Side-chain swaps in a minibinder against an archaeal inosine-5'-monophosphate dehydrogenase

An arginine lodged among acidic neighbours is the most distinctive residue of this site, which also takes in a leucine-rich helix and nearby loops. The target is archaeal inosine-5'-monophosphate dehydrogenase, possibly just one domain of it, and the binder is an 81-residue helical protein. None of these binders has been made or assayed; all structures and outcomes are computed.

Target sequence: MKEIEELTVGDVMTRGVITVNVDDPVKKAAEVMKKYEISALLVLQKGEGIGVLTERDIICKVVADSKDASKTPVSTVMSHPLITVSPESSVDNAARLMRDNSIRRLIVTQKNKIAGIITESDIVRVEPELHLLIREKARMEISDAYSETERENRKEE

Starting binder: MEIMTLEEELEEIKKLLKELEKFRHFRDILKIMYRLFYRFAKRVKKSNKKYKYPAKNRLNNALRIFKKFLKEFLKIAKKKQ

Computed backbone of the complex, before any changes:
């Protein structure tokens, strides 16, 4: 496991999750996705998160099958059950969990409460200049380690 | 929950950069940091009227990550002093 100073799920996630109800028509869910420019919604039943509806679910299970989005309930096309991760988990662990489960997003939970959502796209979209800072910090830490090692080697001579 | 505004996050980053300026060992990386700061400041000014929820969230996350690493660089700088 990487140390706490690496990027965490909490650093990268979208805080909060926009929702729809399990009985809502897919058209309403698509309108919410359009309004907020998001690709996934948490699906609620009686206030409890039970699944995720994605743009891919809509394309593959409604549009490709020529179903009427205004008459198709979210319940019939959503992905379930939820797969979750802690905000303290590393981004690397989240990416591996997505790969191992063949999914592109995770619901983030903290103390059994929904904290947010993290997507494969969120991980990829971390600003390139921030990656430069991460790399420069690692370089400085390596340089310090080499200098300390050379001082130790001289003493043993 | 206490949520800092984008402007408050940017101001805290500015203070950290000014502290880091006091340490001469970081001249080259400071150029990168100030370039990034300037770009983020520009985006914050645009965000009040042009950005929707996901873009504002991404900008907020970017500022928090930047602040996190500035604090780490400042720790490194203080150890070398």
């Amino acid at each position: 496991m990487k140390e706490i100073e690496e990027l965490t799920v909490g650093d990268v996630m979208t805080r909060g999750v926009i929702t729809v109800n399990v009985d809502d028509p897919v058209k309403k869910a698509a309108e919410v996705m359009k309004k907020y420019e998001i690709s996934a919604l948490l699906v609620l039943q009686k206030g409890e998160g039970i699944g995720v509806l994605t743009e891919r679910d809509i394309i593959c299970k409604v549009v490709a099958d020529s179903k009427d989005a205004s008459k198709t309930p979210v319940s019939t096309v959503m992905s379930h059950p939820l797969i979750t991760v802690s905000p303290e988990s590393s981004v690397d662990n989240a990416a591996r969990l997505m790969r191992d489960n063949s999914i592109r997003r995770l619901i983030v939970t903290q103390k059994n409460k929904i904290a947010g959502i993290i997507t494969e796209s969120d991980i990829v979209r971390v600003e390139p200049e921030l990656h430069l800072l991460i790399r420069e910090k690692a370089r400085m830490e390596i340089s310090d380690a080499y200098s300390e090692t050379e001082r130790e080697n001289r003493k043993e001579e | 929950m206490e949520i800092m505004t984008l402007e408050e996050e940017l101001e805290e980053i500015k203070k950290l950069l000014k502290e880091l300026e006091k340490f001469r060992h970081f001249r080259d990386i400071l150029k990168i940091m100030y370039r990034l700061f300037y770009r983020f400041a520009k985006r914050v000014k645009k965000s009040n009227k042009k950005y929707k929820y996901p873009a504002k969230n991404r900008l907020n996350n970017a500022l928090r990550i930047f602040k996190k690493f500035l604090k780490e660089f400042l720790k490194i700088a203080k150890k070398k002093q």

That arginine is the target's Arg125, and the binder meets the site mainly through its helices 2 and 3. Each variant is built on the running best and compared with it. Swapped residues always belong to the binder, and the partners they touch belong to the target.

Variant 1. The swaps are Ile29Met and Leu36Lys in helix 2, with Ala62Ser and Phe69Ile in helix 3. Ile29 touches target Leu133 and Glu136, Leu36 touches Glu129 and Leu130, Ala62 grazes Leu130, and Phe69 lies against Leu7, Ile134 and Lys137. If you make these swaps, predicted binding goes down, and the start remains the running best. Met29 keeps its partners, Ser62 makes little contact, and Ile69 shifts toward Leu130 and Leu133. Lys36 pairs with Glu127 and Glu129, but binder Arg39 and Arg43 lose their salt bridges there, so it may simply displace them while giving up hydrophobic packing.

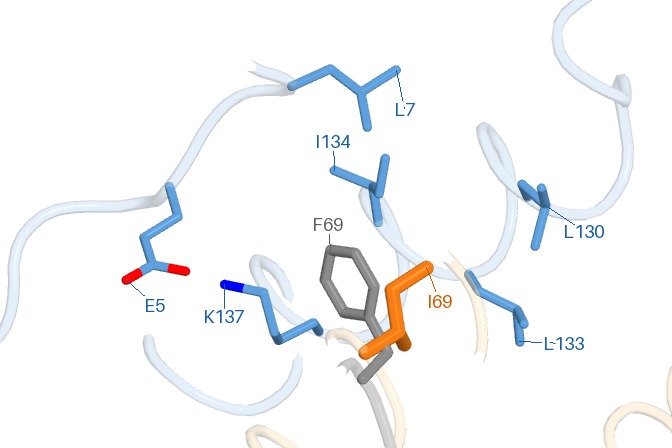
Phe69Ile near target Leu7, Leu130, Leu133, Ile134 and Lys137, with the old side chain gray, the new one orange and target residues blue. Throughout, dashed lines are the polar contacts of just the one model drawn; the description keeps to bonds found in a majority of the models.

Variant 2. Glu72Gln and Phe73Tyr sit together in helix 3. Glu72 forms a salt bridge with target Lys137, and Phe73 rests on Leu133, Glu136, Lys137 and Met140. Put simply, the pair is predicted to make the binder stick more tightly, and both swaps carry forward. Gln72 hydrogen-bonds to Lys137, Tyr73 adds hydrogen bonding to the backbone of Leu133 and Lys137, and binder Ile32 reaches Leu132. Neither swap can be credited alone.

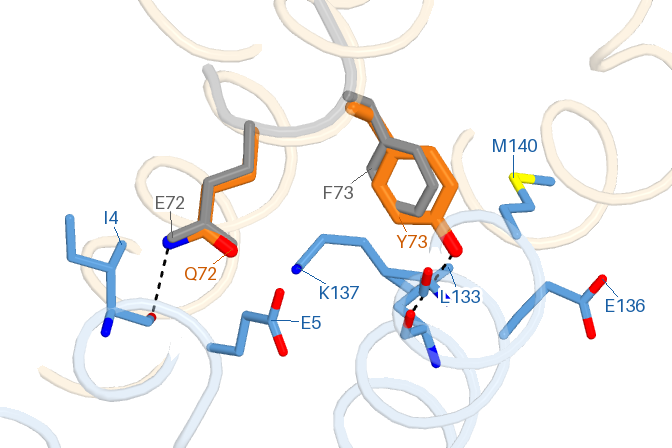
Phe73Tyr and Glu72Gln beside target Leu133, Glu136, Lys137 and Met140.

Variant 3. This one combines Ile29Leu, Lys52Gln, Arg64Lys and Lys75Gln. Ile29 touches target Leu133 and Glu136, and Lys52, in a loop, pairs with Glu37. In helix 3, Arg64 hydrogen-bonds to the backbone of Gly10 and Asp11, while Lys75 has no lasting partner. In this variant, the binder's modelled hold is weaker, so the swaps are dropped. Leu29 loses Leu133, Gln52 only brushes Glu37, and neither Lys64 nor Gln75 engages the target. Several small losses probably add up.

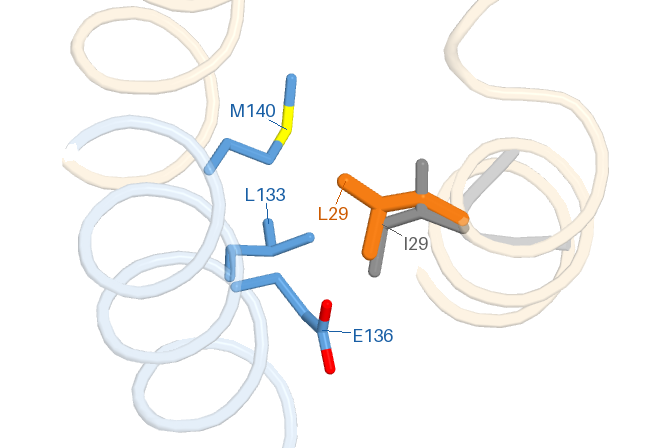
Ile29Leu near target Leu133, Glu136 and Met140.

Variant 4. Pro54Lys and Ala62Asn both fall in helix 3. Pro54 just grazes target Tyr36, Glu37 and Ile38, and Ala62 grazes Leu130. If you make both swaps, predicted binding goes up, giving a new running best. Lys54 makes only light contact, but Asn62 hydrogen-bonds to the backbone of Arg125 and Glu127 and leans on Leu130. Binder Arg58 also gains a salt bridge with Asp122. A neutral amide plausibly suits the exposed loop backbone, though removing the proline may help too.

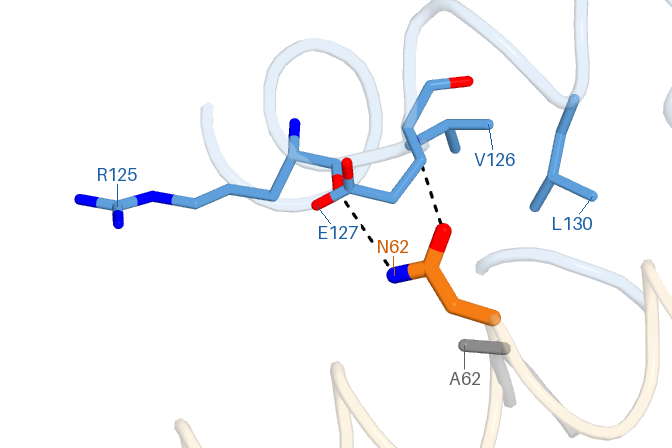
Ala62Asn beside target Arg125, Val126, Glu127 and Leu130.

Variant 5. The swaps are Leu36Trp, Tyr53Ser, Asn61Phe and Tyr73Ile. Leu36 touches target Glu129 and Leu130, Tyr53 covers Thr14, Asn61 hydrogen-bonds to the backbone of Val12 and Met13, and Tyr73 lies along Leu133, Lys137 and Met140. Put simply, the binder is predicted to stick far less tightly, and nothing is kept. No reliable bound arrangement emerges, so the cause is uncertain. Phenylalanine and isoleucine cannot supply the side-chain hydrogen bonds they replace, and tryptophan may be too bulky.

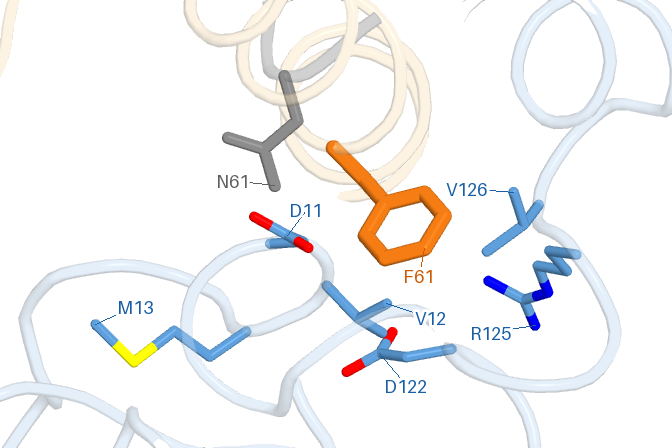
Asn61Phe among target Val12, Met13, Asp122 and Arg125.

Variant 6. Tyr53His and Gln72Ser lie far apart along helix 3. Tyr53 rests on target Thr14, and Gln72 hydrogen-bonds to Lys137. In this variant, the computed hold is essentially unchanged, and the running best stands. His53 finds no stable partner and binder Asn57 loses Thr14, while Ser72 still touches Lys137 and hydrogen-bonds to Glu5. Losses at one end may offset gains at the other.

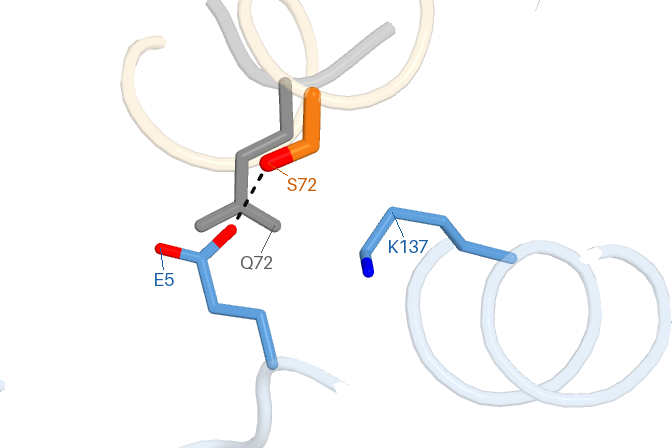
Gln72Ser with target Glu5 and Lys137.

Variant 7. Next come Tyr53Arg and Asn62Glu. Tyr53 lies on target Thr14, and Asn62 bonds to the backbone of Arg125 and Glu127. If you make these swaps, predicted binding falls sharply, and both are discarded. The binder cannot be placed with confidence. Glutamate lacks the amide's hydrogen-bond donor and would bring negative charge toward Glu127, while arginine might be repelled by the target's Arg15; either could contribute.

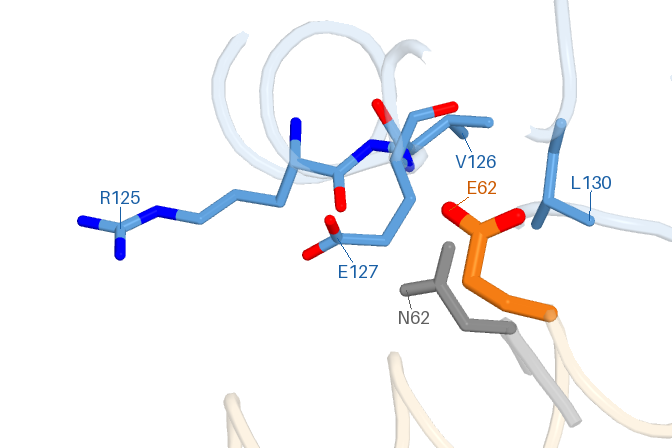
Asn62Glu, laid onto the earlier design's pose, near target Arg125, Val126, Glu127 and Leu130.

Variant 8. Phe69Leu and Lys80Arg sit in the later turns of helix 3. Phe69 contacts target Ile134 and Lys137, and Lys80 pairs with Asp144. Put simply, these swaps are expected to make the binder stick more tightly, and both join the running best. Leu69 keeps the same partners. Arg80 retains the salt bridge and also lies against Met140, as binder Ile76 now does. Fuller coverage of that methionine or a better fit at 69 could explain the gain.

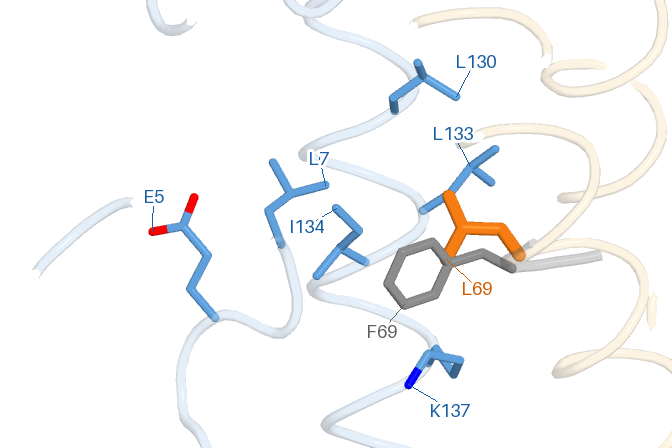
Phe69Leu near target Leu130, Leu133, Ile134 and Lys137.

Variant 9. Ile32Val and Phe40Leu in helix 2 accompany Asn57His and Lys68Arg in helix 3. Ile32 touches target Glu129 and Leu132, Phe40 touches Glu127, Asn57 hydrogen-bonds to Thr14, and Lys68 pairs with Asp11. In this variant, the predicted hold is stronger, and all four carry forward. Each new residue keeps its predecessor's partners, although the hydrogen bond to Thr14 passes from position 57 to binder Lys54. Binder Asn62 also settles against Glu127. Such similar contacts do not clearly explain the improvement.

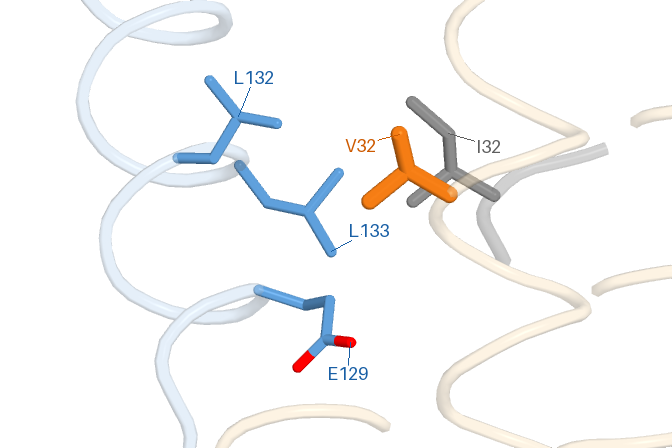
Ile32Val beside target Glu129, Leu132 and Leu133.

Variant 10. Arg39Lys and Arg43Lys are a turn apart on helix 2. Both arginines form salt bridges with target Glu127, and Arg39 also reaches Glu129. If you make these swaps, predicted binding stays put, as does the running best. The lysines preserve the same pairings, suggesting that this acidic patch is content with either kind of positive side chain.

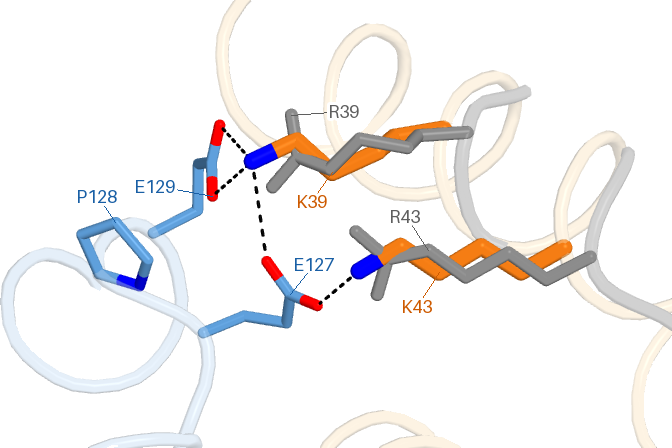
Arg39Lys and Arg43Lys facing target Glu127, Pro128 and Glu129.

Variant 11. Phe66Trp and Leu69Val alter the hydrophobic face of helix 3. Phe66 sits on target Leu130 and Leu133, and Leu69 spans Leu130, Ile134 and Lys137. Put simply, the pair makes the modelled binder stick much less tightly, and it is set aside. Trp66 keeps both leucines, but Val69 reaches only Ile134. Valine may be too short, or the larger ring may crowd the interface. The isoleucine of variant 1 also loses Lys137, so branching close to the backbone may suit position 69 poorly.

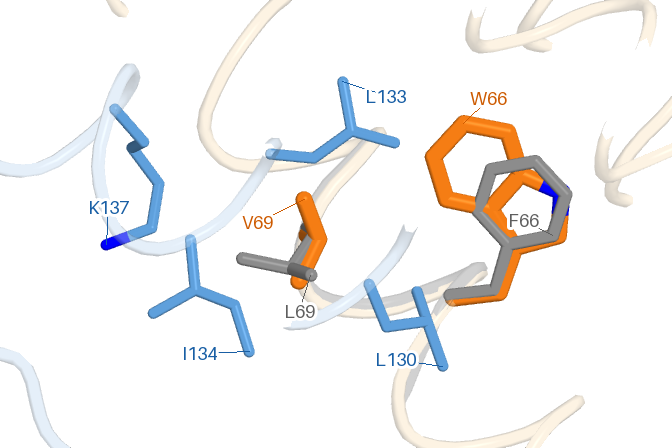
Leu69Val and Phe66Trp against target Leu130, Leu133, Ile134 and Lys137.

Variant 12. The swaps are Ile29Ser in helix 2 and Ile65Pro in helix 3. Ile29 contacts target Leu133 and Glu136, and Ile65 contacts Leu7, Asp11 and Leu130. In this variant, the predicted hold is far weaker, and neither swap survives. Modelling yields no trustworthy complex. A mid-helix proline probably distorts helix 3, and serine offers the target's leucine little hydrophobic surface.

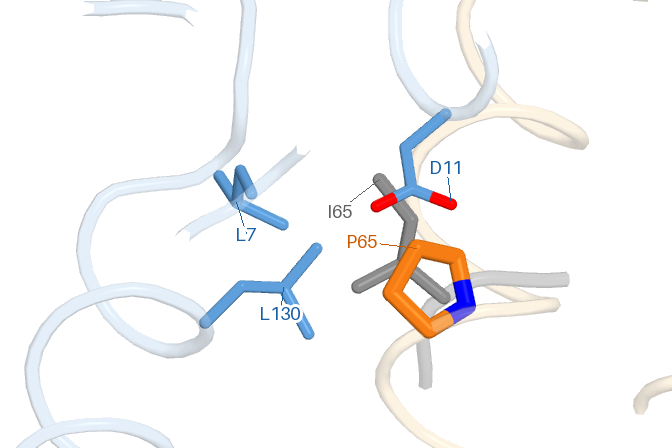
Ile65Pro, laid onto the earlier design's pose, near target Leu7, Asp11 and Leu130.

Variant 13. Tyr53Trp and His57Gln sit near the start of helix 3. Tyr53 covers target Thr14, Ile18 and Ile38, and His57 touches Thr14. If you make both swaps, expected binding hardly moves, so the running best is retained. Trp53 keeps Thr14 and Ile18, and Gln57 adds a hydrogen bond to the backbone of Arg15. Binder Lys54, however, loses its hold on Thr14, Ile38 and Asp122, so the exchanges seem to cancel.

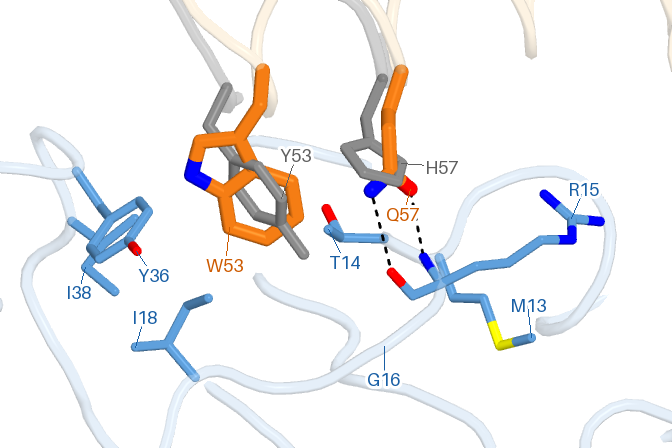
Tyr53Trp and His57Gln near target Thr14, Arg15, Ile18 and Ile38.

Variant 14. Arg58Lys and Arg68Ser both lie in helix 3. Arg58 pairs with target Asp122 and rests against Ser121 and the like-charged Arg125, while Arg68 pairs with Asp11. Put simply, the binder is predicted to stick far less tightly, and the swaps are dropped. Lys58 keeps Asp122 and hydrogen-bonds to Ser121, but Ser68 only skims the target's N-terminus. The missing Asp11 salt bridge is a plausible cause, though binder Lys52, Tyr53 and Lys54 also lose contacts and Lys58 cannot be ruled out.

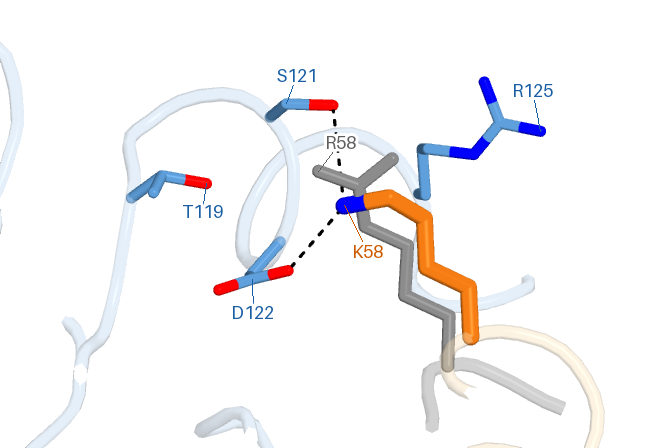
Arg58Lys among target Thr119, Ser121, Asp122 and Arg125.

Variant 15. Arg35His in helix 2 accompanies Phe66Ala in helix 3. Arg35 forms a salt bridge with target Glu129, and Phe66 lies on Leu130 and Leu133. In this variant, the computed hold is about the same, leaving the running best in place. His35 hydrogen-bonds to Glu129, and Ala66 scarcely reaches Leu130. Binder Val32 picks up Leu133 and Ile29 picks up Met140, so helix 2 may compensate for the missing ring.

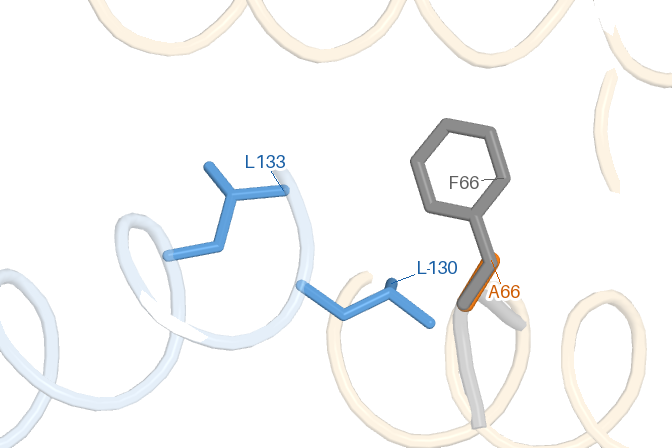
Phe66Ala opposite target Leu130 and Leu133.

Variant 16. Tyr73Phe and Arg80Asn lie toward the end of helix 3. Tyr73 touches target Leu133, Lys137 and Met140, with hydrogen bonding to the backbone, and Arg80 touches Met140 and pairs with Asp144. If you make these swaps, predicted binding stays level, and they are not adopted. Phe73 keeps the packing without the hydrogen bonds, and Asn80 hydrogen-bonds to Asp144. Apparently neither the hydroxyl nor the positive charge is essential here, which cautions against crediting them alone for the gains in variants 2 and 8.

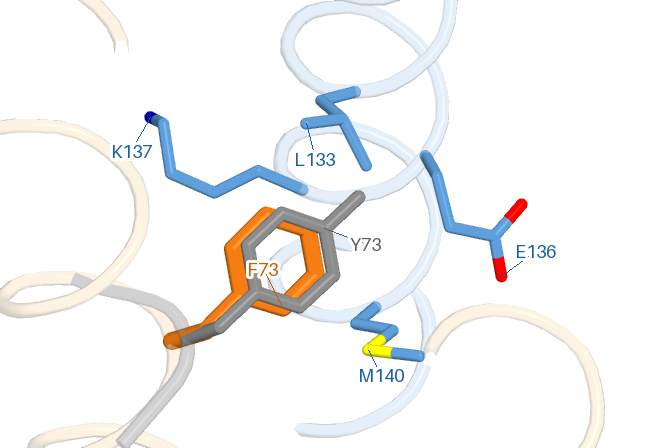
Tyr73Phe against target Leu133, Glu136, Lys137 and Met140.

The overall best is variant 9, which carries Ile32Val, Phe40Leu, Pro54Lys, Asn57His, Ala62Asn, Lys68Arg, Phe69Leu, Glu72Gln, Phe73Tyr and Lys80Arg. It is predicted to bind far better than the start, with a confidently modelled interface.

Final binder: MEIMTLEEELEEIKKLLKELEKFRHFRDILKVMYRLFYRLAKRVKKSNKKYKYKAKHRLNNNLRIFKRLLKQYLKIAKKRQ

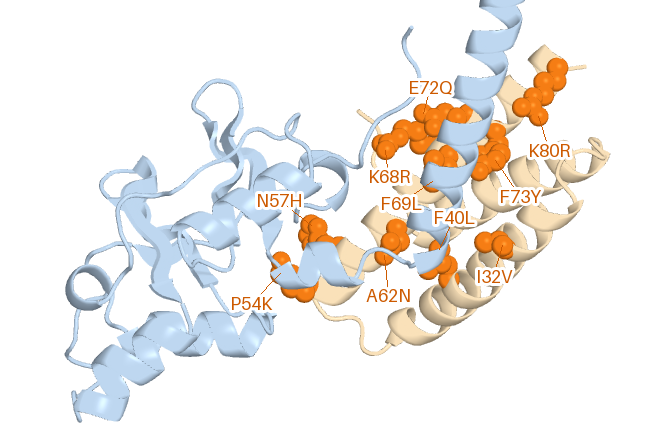
The whole final complex, target pale blue and binder pale orange, with side chains that differ from the start as orange spheres.

For this target, the predictions favor a hydrophobic face laid along its Leu130, Leu133, Ile134 and Met140: binder Ile29, Leu36, Ile65 and Leu69, with an aromatic ring at 73. They favor neutral amides at binder 61 and 62, where the target offers loop backbone. Around that face they favor positive charge, at binder 39 and 43 for target Glu127 and Glu129, at 52 for Glu37, at 58 for Asp122 and at 68 for Asp11. Binder positions 35, 57, 72 and 80 appear more forgiving, 66 tolerates alanine, and 53 accepts several ring types.

The predictions disfavor designs with proline in the middle of helix 3, glutamate at 62, a bulky hydrophobe at 61, valine at 69 alongside tryptophan at 66, or serine at 29 or 68. Since every variant bundles several swaps, these cautions apply most firmly to the combinations tried.